# Reading a minibinder's interface with molybdopterin oxidoreductase

The starting design, an 80-residue minibinder, lays its second and third helices against a largely helical face of molybdopterin oxidoreductase, mixing nonpolar packing with salt bridges.

Starting design: MKKIVKKFDKELEKAAKKMKKSDSIEEAYEEFRRIVSIFFAEEFEGLSDNGSPEELKKFDKIFDELFDEFIKLFFSAFLR

Target, possibly one domain of the actinomycete protein: MHLAHYLGLLHRSQNDLADAFRAVRLGHPREPDLYGVCERLAAQCRDQARRLEPFLRRYGPSAPEEPERMHGTLFSGARRGALGLLRDLHDLYLLATECEVSWALIGHAAKGARDEELLDLVRHCGQETAVHLLWLRSRMRQAAPQALVVQAW

The two are predicted to dock like this:
Amino acid sequence: MHLAHYLGLLHRSQNDLADAFRAVRLGHPREPDLYGVCERLAAQCRDQARRLEPFLRRYGPSAPEEPERMHGTLFSGARRGALGLLRDLHDLYLLATECEVSWALIGHAAKGARDEELLDLVRHCGQETAVHLLWLRSRMRQAAPQALVVQAW
Amino acid sequence: MKKIVKKFDKELEKAAKKMKKSDSIEEAYEEFRRIVSIFFAEEFEGLSDNGSPEELKKFDKIFDELFDEFIKLFFSAFLR
């Protein structure tokens, strides 16, 4: 069933995003605000992936061994400096946007399947993902003047 | 929310005075930007624990407006 495959892609994407949040936290030690927030958001991504697992079983009795990736390697490690941080935050935003789109599409599928348990998960995880995007967008705005203007001159 | 905005406005005014008197605009920006980012992260985590999505959106909008005021002060001092 194509829904099971798409749930599997989202499960992987949420784990990838969790890893990326933690890598960005570790790669930018001069930004103490990242410590708590990136860990919190990473933990939420891992919990979302965990909560998807019953639905992977519900809609697909066999997990695909190698589901098609939604994207290539967007994030391959933290960068350095003010521009590096801005680019890392941008990569996190793109990964989180992919997750947000996937949750929205799964929500429409859950309505069609009349699966209220999956709909409840989508609402919870969709709200968390919207919060991830909100923080990332604001944090990029905070980082941009130094990275793009002050440091460039 | 009113208490948070008042606290942020106080810090912004104090930082603006320092920035106008400082010859090192980059140091002044980095000092205040770090304080602002810590403030945002602390309020964000608190609202994520105890607030609604609507409260987070409202905070983000207020913070964005306050940060825009900070940026105007910074670039005014930087482009002097």
């Amino acid at each position: 069933m194509h829904l099971a495959h798409y749930l599997g892609l989202l499960h992987r994407s949420q784990n990838d995003l969790a890893d990326a949040f933690r890598a960005v936290r570790l790669g930018h030690p001069r930004e103490p605000d990242l410590y708590g927030v990136c860990e919190r958001l990473a933990a939420q991504c891992r919990d979302q992936a965990r909560r998807l697992e019953p639905f992977l079983r519900r809609y697909g009795p066999s997990a695909p061994e190698e589901p098609e990736r939604m994207h290539g390697t967007l994030f391959s490690g933290a960068r350095r400096g003010a521009l590096g941080l801005l680019r890392d935050l941008h990569d996190l935003y793109l990964l989180a946007t992919e997750c947000e789109v996937s949750w929205a599409l799964i929500g429409h599928a859950a309505k069609g399947a009349r699966d209220e348990e999956l709909l409840d998960l989508v609402r919870h995880c969709g709200q968390e993902t919207a919060v991830h995007l909100l923080w990332l967008r604001s944090r990029m705005r905070q980082a941009a003047p130094q990275a793009l203007v002050v440091q460039a001159w | 929310m009113k208490k948070i905005v008042k606290k942020f406005d106080k810090e912004l005014e104090k930082a603006a005075k320092k920035m106008k008197k400082s010859d090192s605009i980059e140091e002044a920006y980095e000092e205040f930007r770090r304080i602002v980012s810590i403030f945002f992260a602390e309020e964000f985590e608190g609202l994520s624990d105890n607030g609604s999505p609507e409260e987070l959106k409202k905070f983000d909008k207020i913070f964005d407006e306050l940060f825009d005021e900070f940026i105007k002060l910074f670039f005014s001092a930087f482009l002097r």

All structures and binding changes here are computed predictions, not measurements. Each mutant is built on and compared with the current lead, the best design so far. Mutations always refer to the binder.

## The middle of the interface

Problem: Ser37 hydrogen-bonds to target Gln142, Phe67 packs against that glutamine, and Ala41 touches target Asp33. Does p.Ser37His + p.Ala41Trp + p.Phe67Gln improve predicted affinity?

Solution: No, predicted affinity drops sharply, and no reliable pose emerges. Crowding and lost aromatic packing are plausible causes, but the mutations cannot be judged separately here.

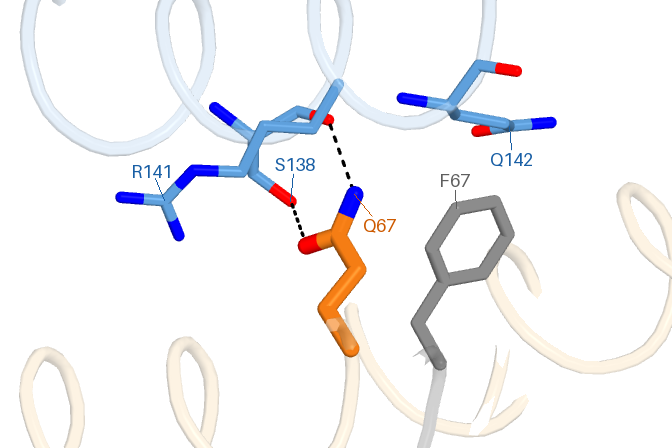
The p.Phe67Gln site beside target Ser138, Arg141 and Gln142, with the old side chain gray, the new one orange and target residues blue. Throughout, dashed lines are the polar contacts of just the one model drawn; the discussion ignores those that don't recur across predictions.

Problem: Phe40 rests on target Trp135 and Ser138. What does p.Phe40Leu do to predicted affinity?

Solution: It lowers it greatly, leaving the binding geometry uncertain. Leucine is also hydrophobic, so the site probably needs a ring's broad, flat surface.

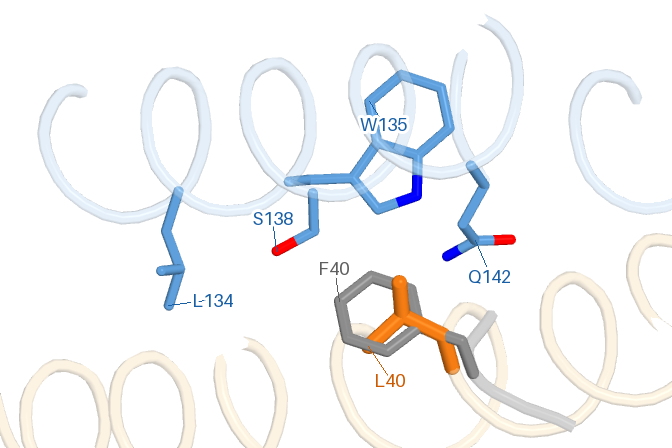
The p.Phe40Leu site with target Leu134, Trp135, Ser138 and Gln142.

Problem: Phe44 covers target Val37, Val131 and Trp135. Is the p.Phe44Gly mutant expected to hold on more tightly?

Solution: Seemingly not; its predicted grip loosens drastically, with no dependable pose. Glycine likely leaves this hydrophobic patch bare and may weaken the helix.

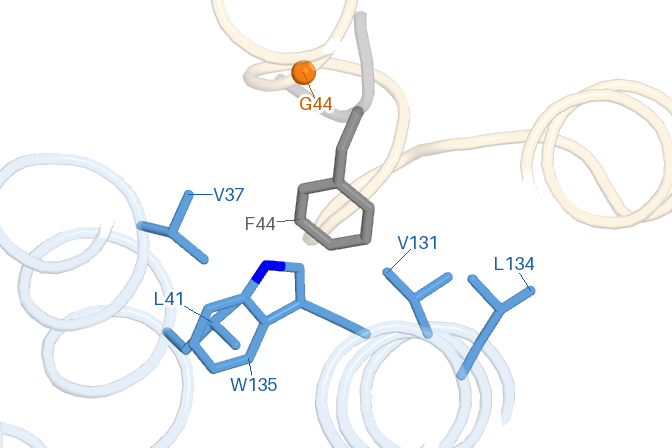
The p.Phe44Gly mutant overlaid on the earlier pose, near target Val37, Val131 and Trp135.

Problem: Ala41 sits against target Asp33. Is p.Ala41Trp alone predicted to bind less or more avidly than the current lead?

Solution: Less avidly, and the mutant cannot be placed with confidence. Tryptophan is probably too large for the space alanine occupies.

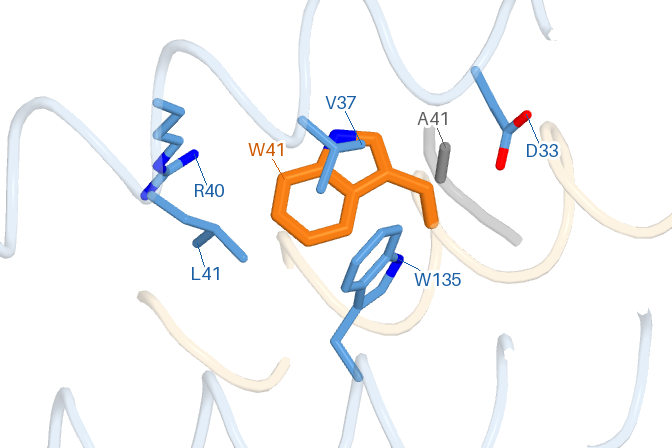
The p.Ala41Trp site with target Asp33, Val37, Arg40 and Trp135.

Problem: Phe40 contacts target Trp135 and Ser138. Asp60 and Asp64 both form salt bridges with target Arg141, and Asp60 also touches target Leu134. Does p.Phe40Leu + p.Asp60Glu + p.Asp64Glu improve predicted affinity?

Solution: No, predicted affinity falls steeply, again without a trustworthy pose. Leu40 alone causes a large loss, so the glutamates need not be responsible.

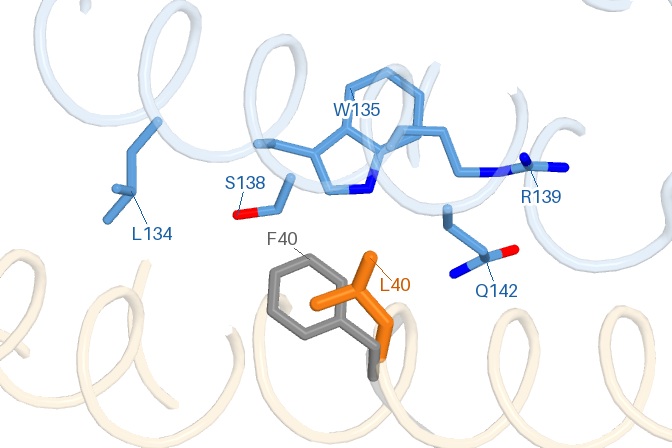
The p.Phe40Leu site among target Leu134, Trp135, Ser138, Arg139 and Gln142.

## The ends of helix 2

Problem: Glu45 lies against target Val37. What does p.Glu45Leu do to predicted affinity?

Solution: It raises it, and this mutant becomes the current lead. Leu45 packs against target Gly36, Val37 and Arg40. A nonpolar side chain probably suits the valine and the arginine's hydrocarbon stem better than a carboxylate does.

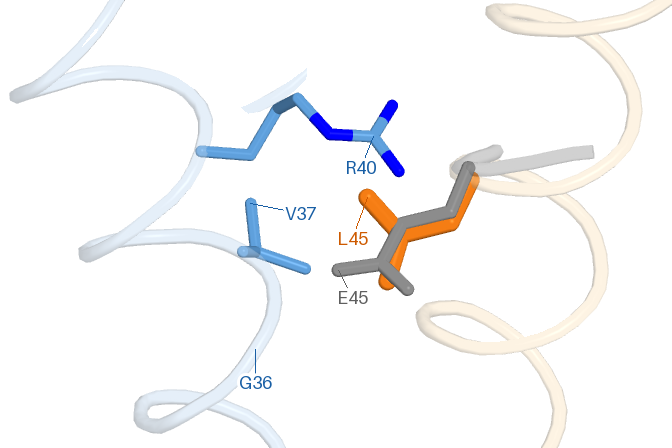
The p.Glu45Leu site with target Gly36, Val37 and Arg40.

Problem: In the current lead, Tyr29 packs against target Pro145, Gln146 and Val150. Is the p.Tyr29Phe mutant expected to hold on more tightly?

Solution: Seemingly yes, so Phe29 is carried forward. The ring keeps all three partners, and binder Arg33 gains a hydrogen bond to target Gln146. This largely nonpolar spot may have little use for a hydroxyl.

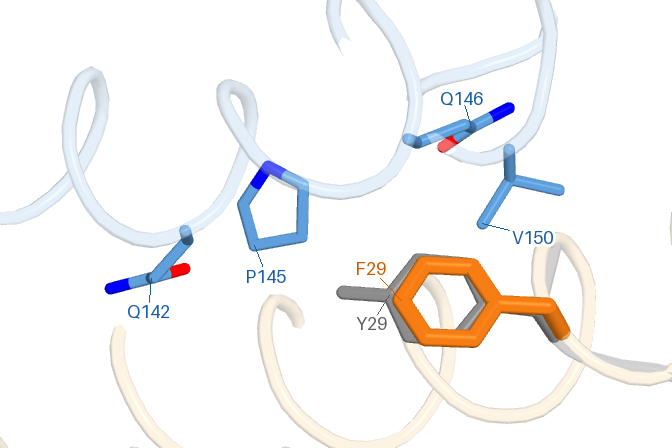
The p.Tyr29Phe site with target Gln142, Pro145, Gln146 and Val150.

Problem: Asp23, in a loop, makes no lasting target contact. Is p.Asp23Lys predicted to bind less or more avidly than the current lead?

Solution: About equally avidly, so the lead stands. Lys23 also stays clear of the target, which likely explains why reversing the charge matters little.

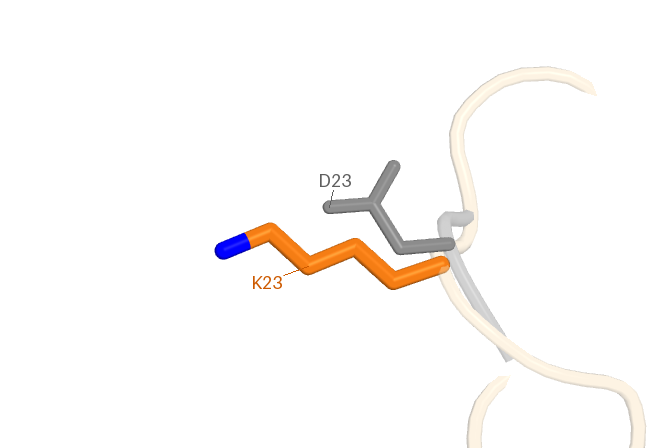
The p.Asp23Lys site, with no target residue near enough to draw.

## Helix 3 and its neighbours

Problem: Glu26 touches target Val150, and Phe29 covers target Pro145, Gln146 and Val150. Asp60 meets target Leu134, hydrogen-bonds to Ser138 and pairs with Arg141. Does p.Glu26Ile + p.Phe29Leu + p.Asp60Val improve predicted affinity?

Solution: No, predicted affinity is steady, and the mutations are not kept. Ile26 and Leu29 touch only target Val150, and Val60 only target Leu134. Binder Asp64 picks up a hydrogen bond to target Ser138, perhaps offsetting some losses.

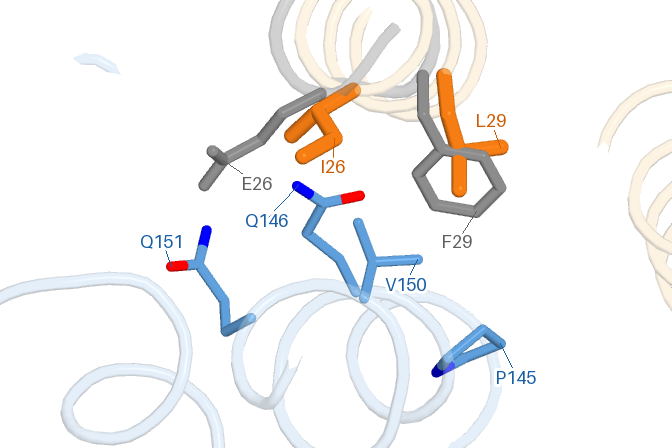
The p.Phe29Leu and p.Glu26Ile sites with target Pro145, Gln146, Val150 and Gln151.

Problem: Asp64 packs against target Arg141 and pairs with its charge. What does p.Asp64Leu do to predicted affinity?

Solution: It leaves it essentially unchanged. Leu64 still packs against the arginine, though both its predecessor's salt bridge and that of binder Asp60 disappear. These bridges seem dispensable, perhaps because water competes for the charges.

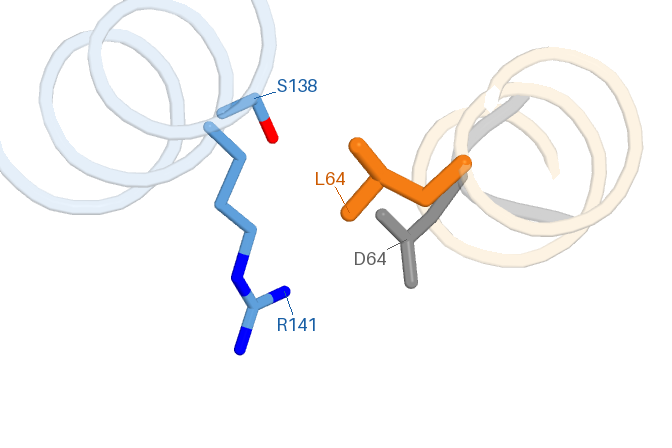
The p.Asp64Leu site with target Ser138 and Arg141.

Problem: The current lead retains Asp64, paired with target Arg141. Is the p.Asp64Glu mutant expected to hold on more tightly?

Solution: Seemingly not; its predicted grip stays similar. Glu64 preserves the packing and the salt bridge, suggesting that the flexible arginine accommodates either length.

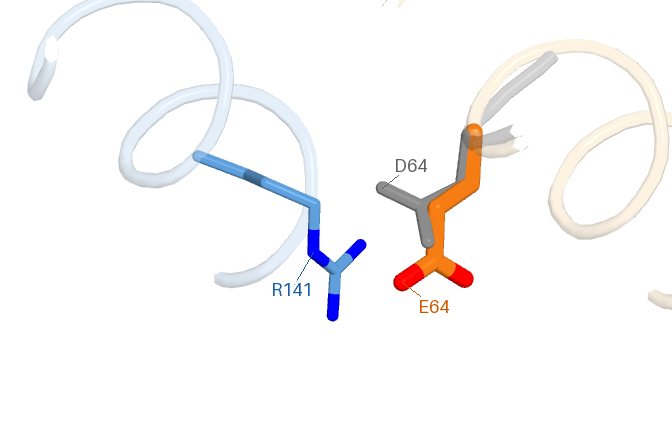
The p.Asp64Glu site beside target Arg141.

Problem: Ile38 packs against target Pro32, Leu56 against target Val131 and Leu134, and Ile71 against target Pro145. Is p.Ile38Leu + p.Leu56Gln + p.Ile71Asp predicted to bind less or more avidly than the current lead?

Solution: Far less avidly. Leu38 shifts to target Asp33, Gln56 keeps only target Val131, and Asp71 pairs with target Arg141. Binder Phe29 also loses target Pro145 and Gln146. Polar replacements at nonpolar contacts may displace the binder, though no single mutation can be blamed.

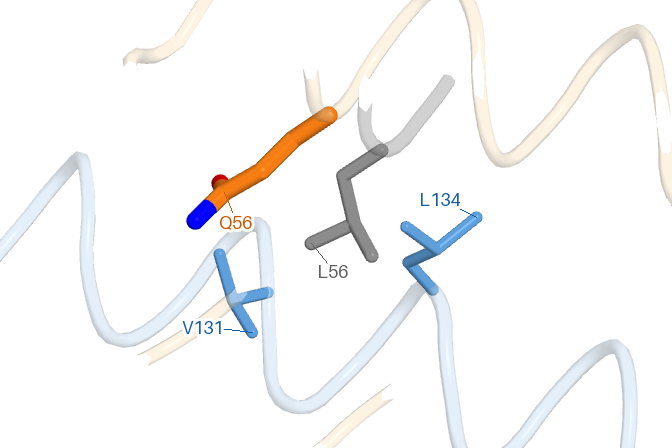
The p.Leu56Gln site with target Val131 and Leu134.

## Across both helices

Problem: Phe40 now contacts target Trp135, Ser138 and Gln142, Ile71 touches target Pro145, and Pro53 has no regular partner. Does p.Phe40Tyr + p.Pro53Thr + p.Ile71Val improve predicted affinity?

Solution: Yes, predicted affinity improves, and all three enter the current lead. Tyr40 and Val71 keep their predecessors' partners, while Thr53 stays off the target. The contacts do not clearly explain the gain or show which mutation supplies it.

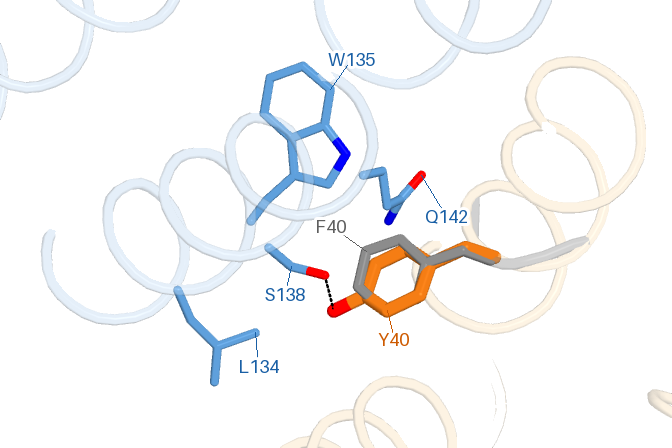
The p.Phe40Tyr site with target Leu134, Trp135, Ser138 and Gln142.

Problem: Tyr40 lies on target Trp135, Ser138 and Gln142, and Leu45 on target Gly36, Val37 and Arg40. Phe78 lacks a consistent contact. What does p.Tyr40Gln + p.Leu45Asn + p.Phe78Met do to predicted affinity?

Solution: It lowers it greatly. Gln40 hydrogen-bonds to target Ser138 and Gln142 but leaves Trp135, Asn45 only grazes target Val37 and Arg40, and Met78 reaches target Trp153. Together, the new contacts apparently cannot replace the lost nonpolar packing.

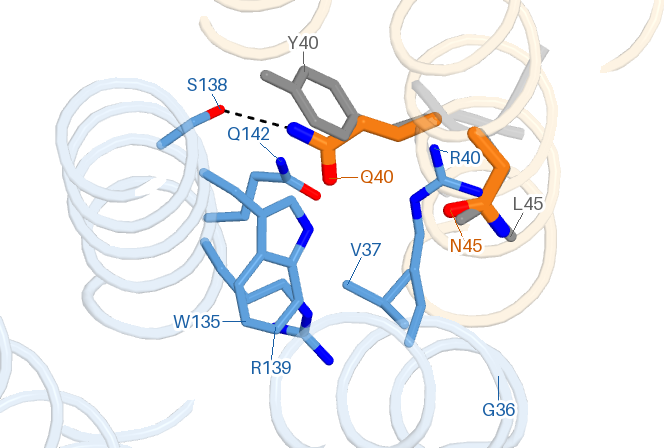
The p.Tyr40Gln and p.Leu45Asn sites near target Val37, Arg40, Trp135, Ser138 and Gln142.

Problem: Asp49 pairs with target Arg40 and Asp64 with target Arg141, while Glu69 has no stable partner. Is the p.Asp49His + p.Asp64Leu + p.Glu69Lys mutant expected to hold on more tightly?

Solution: Seemingly not; its predicted grip stays similar, and the lead stands. His49 merely brushes target Arg40, Leu64 packs against target Ser138 and Arg141, and Lys69 stays clear. Salt bridges again look replaceable, perhaps helped by binder Ser48's new hydrogen bond to target Arg40.

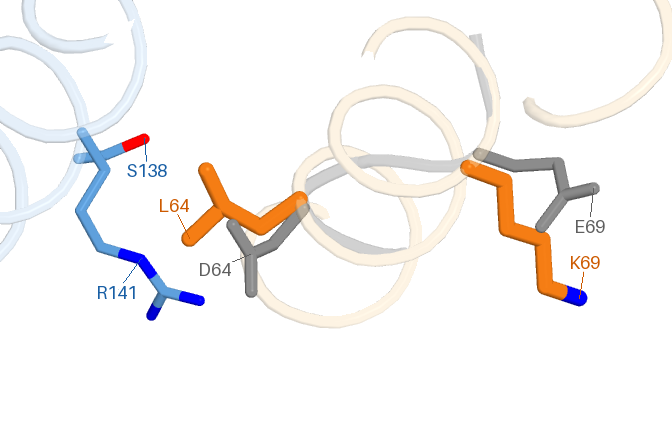
The p.Asp64Leu and p.Glu69Lys sites, shown with target Ser138 and Arg141.

Problem: Asp60 contacts target Leu134, Ser138 and Arg141. Is p.Asp60Tyr predicted to bind less or more avidly than the current lead?

Solution: Far less avidly, with no convincing pose. Because valine is tolerated here within a combination, excess bulk is a likelier cause than lost charge.

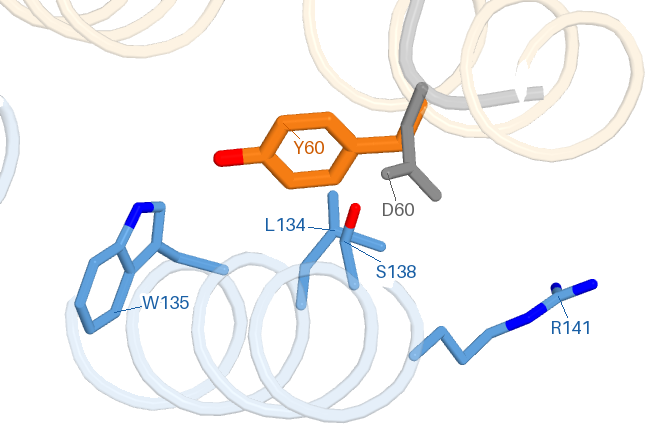
The p.Asp60Tyr site with target Leu134, Trp135, Ser138 and Arg141.

## What the target wants

The best design carries p.Tyr29Phe + p.Phe40Tyr + p.Glu45Leu + p.Pro53Thr + p.Ile71Val. It has a confidently modelled interface and is predicted to bind far better than the start.

Final design: MKKIVKKFDKELEKAAKKMKKSDSIEEAFEEFRRIVSIFYAEEFLGLSDNGSTEELKKFDKIFDELFDEFVKLFFSAFLR

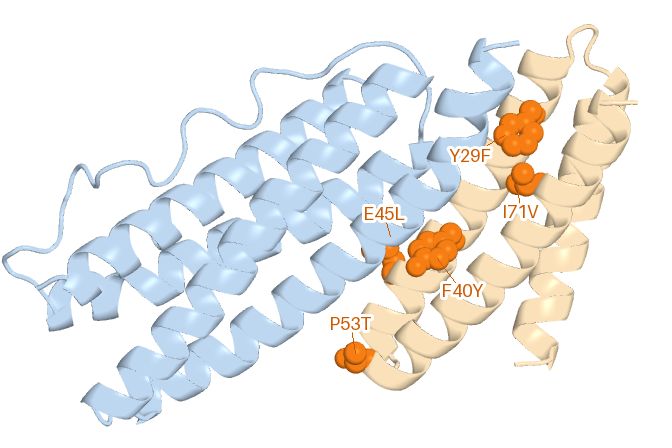
The final complex, with the target pale blue, the binder pale orange and changed side chains as orange spheres.

The predictions favor aromatic rings at binder positions 40 and 44 against target Trp135, leucine at 45 over target Val37, and phenylalanine over tyrosine at 29 near target Pro145 and Val150. Nonpolar residues at binder 56 and 71 also seem preferable, as does keeping binder Ser37 and Phe67 against target Gln142, though that evidence comes only from combinations.

Salt bridges to target Arg40 and Arg141 appear negotiable. The predictions argue against bulky rings at binder positions 41 and 60, against removing the rings at 40 or 44, and against trading nonpolar packing for polar contacts.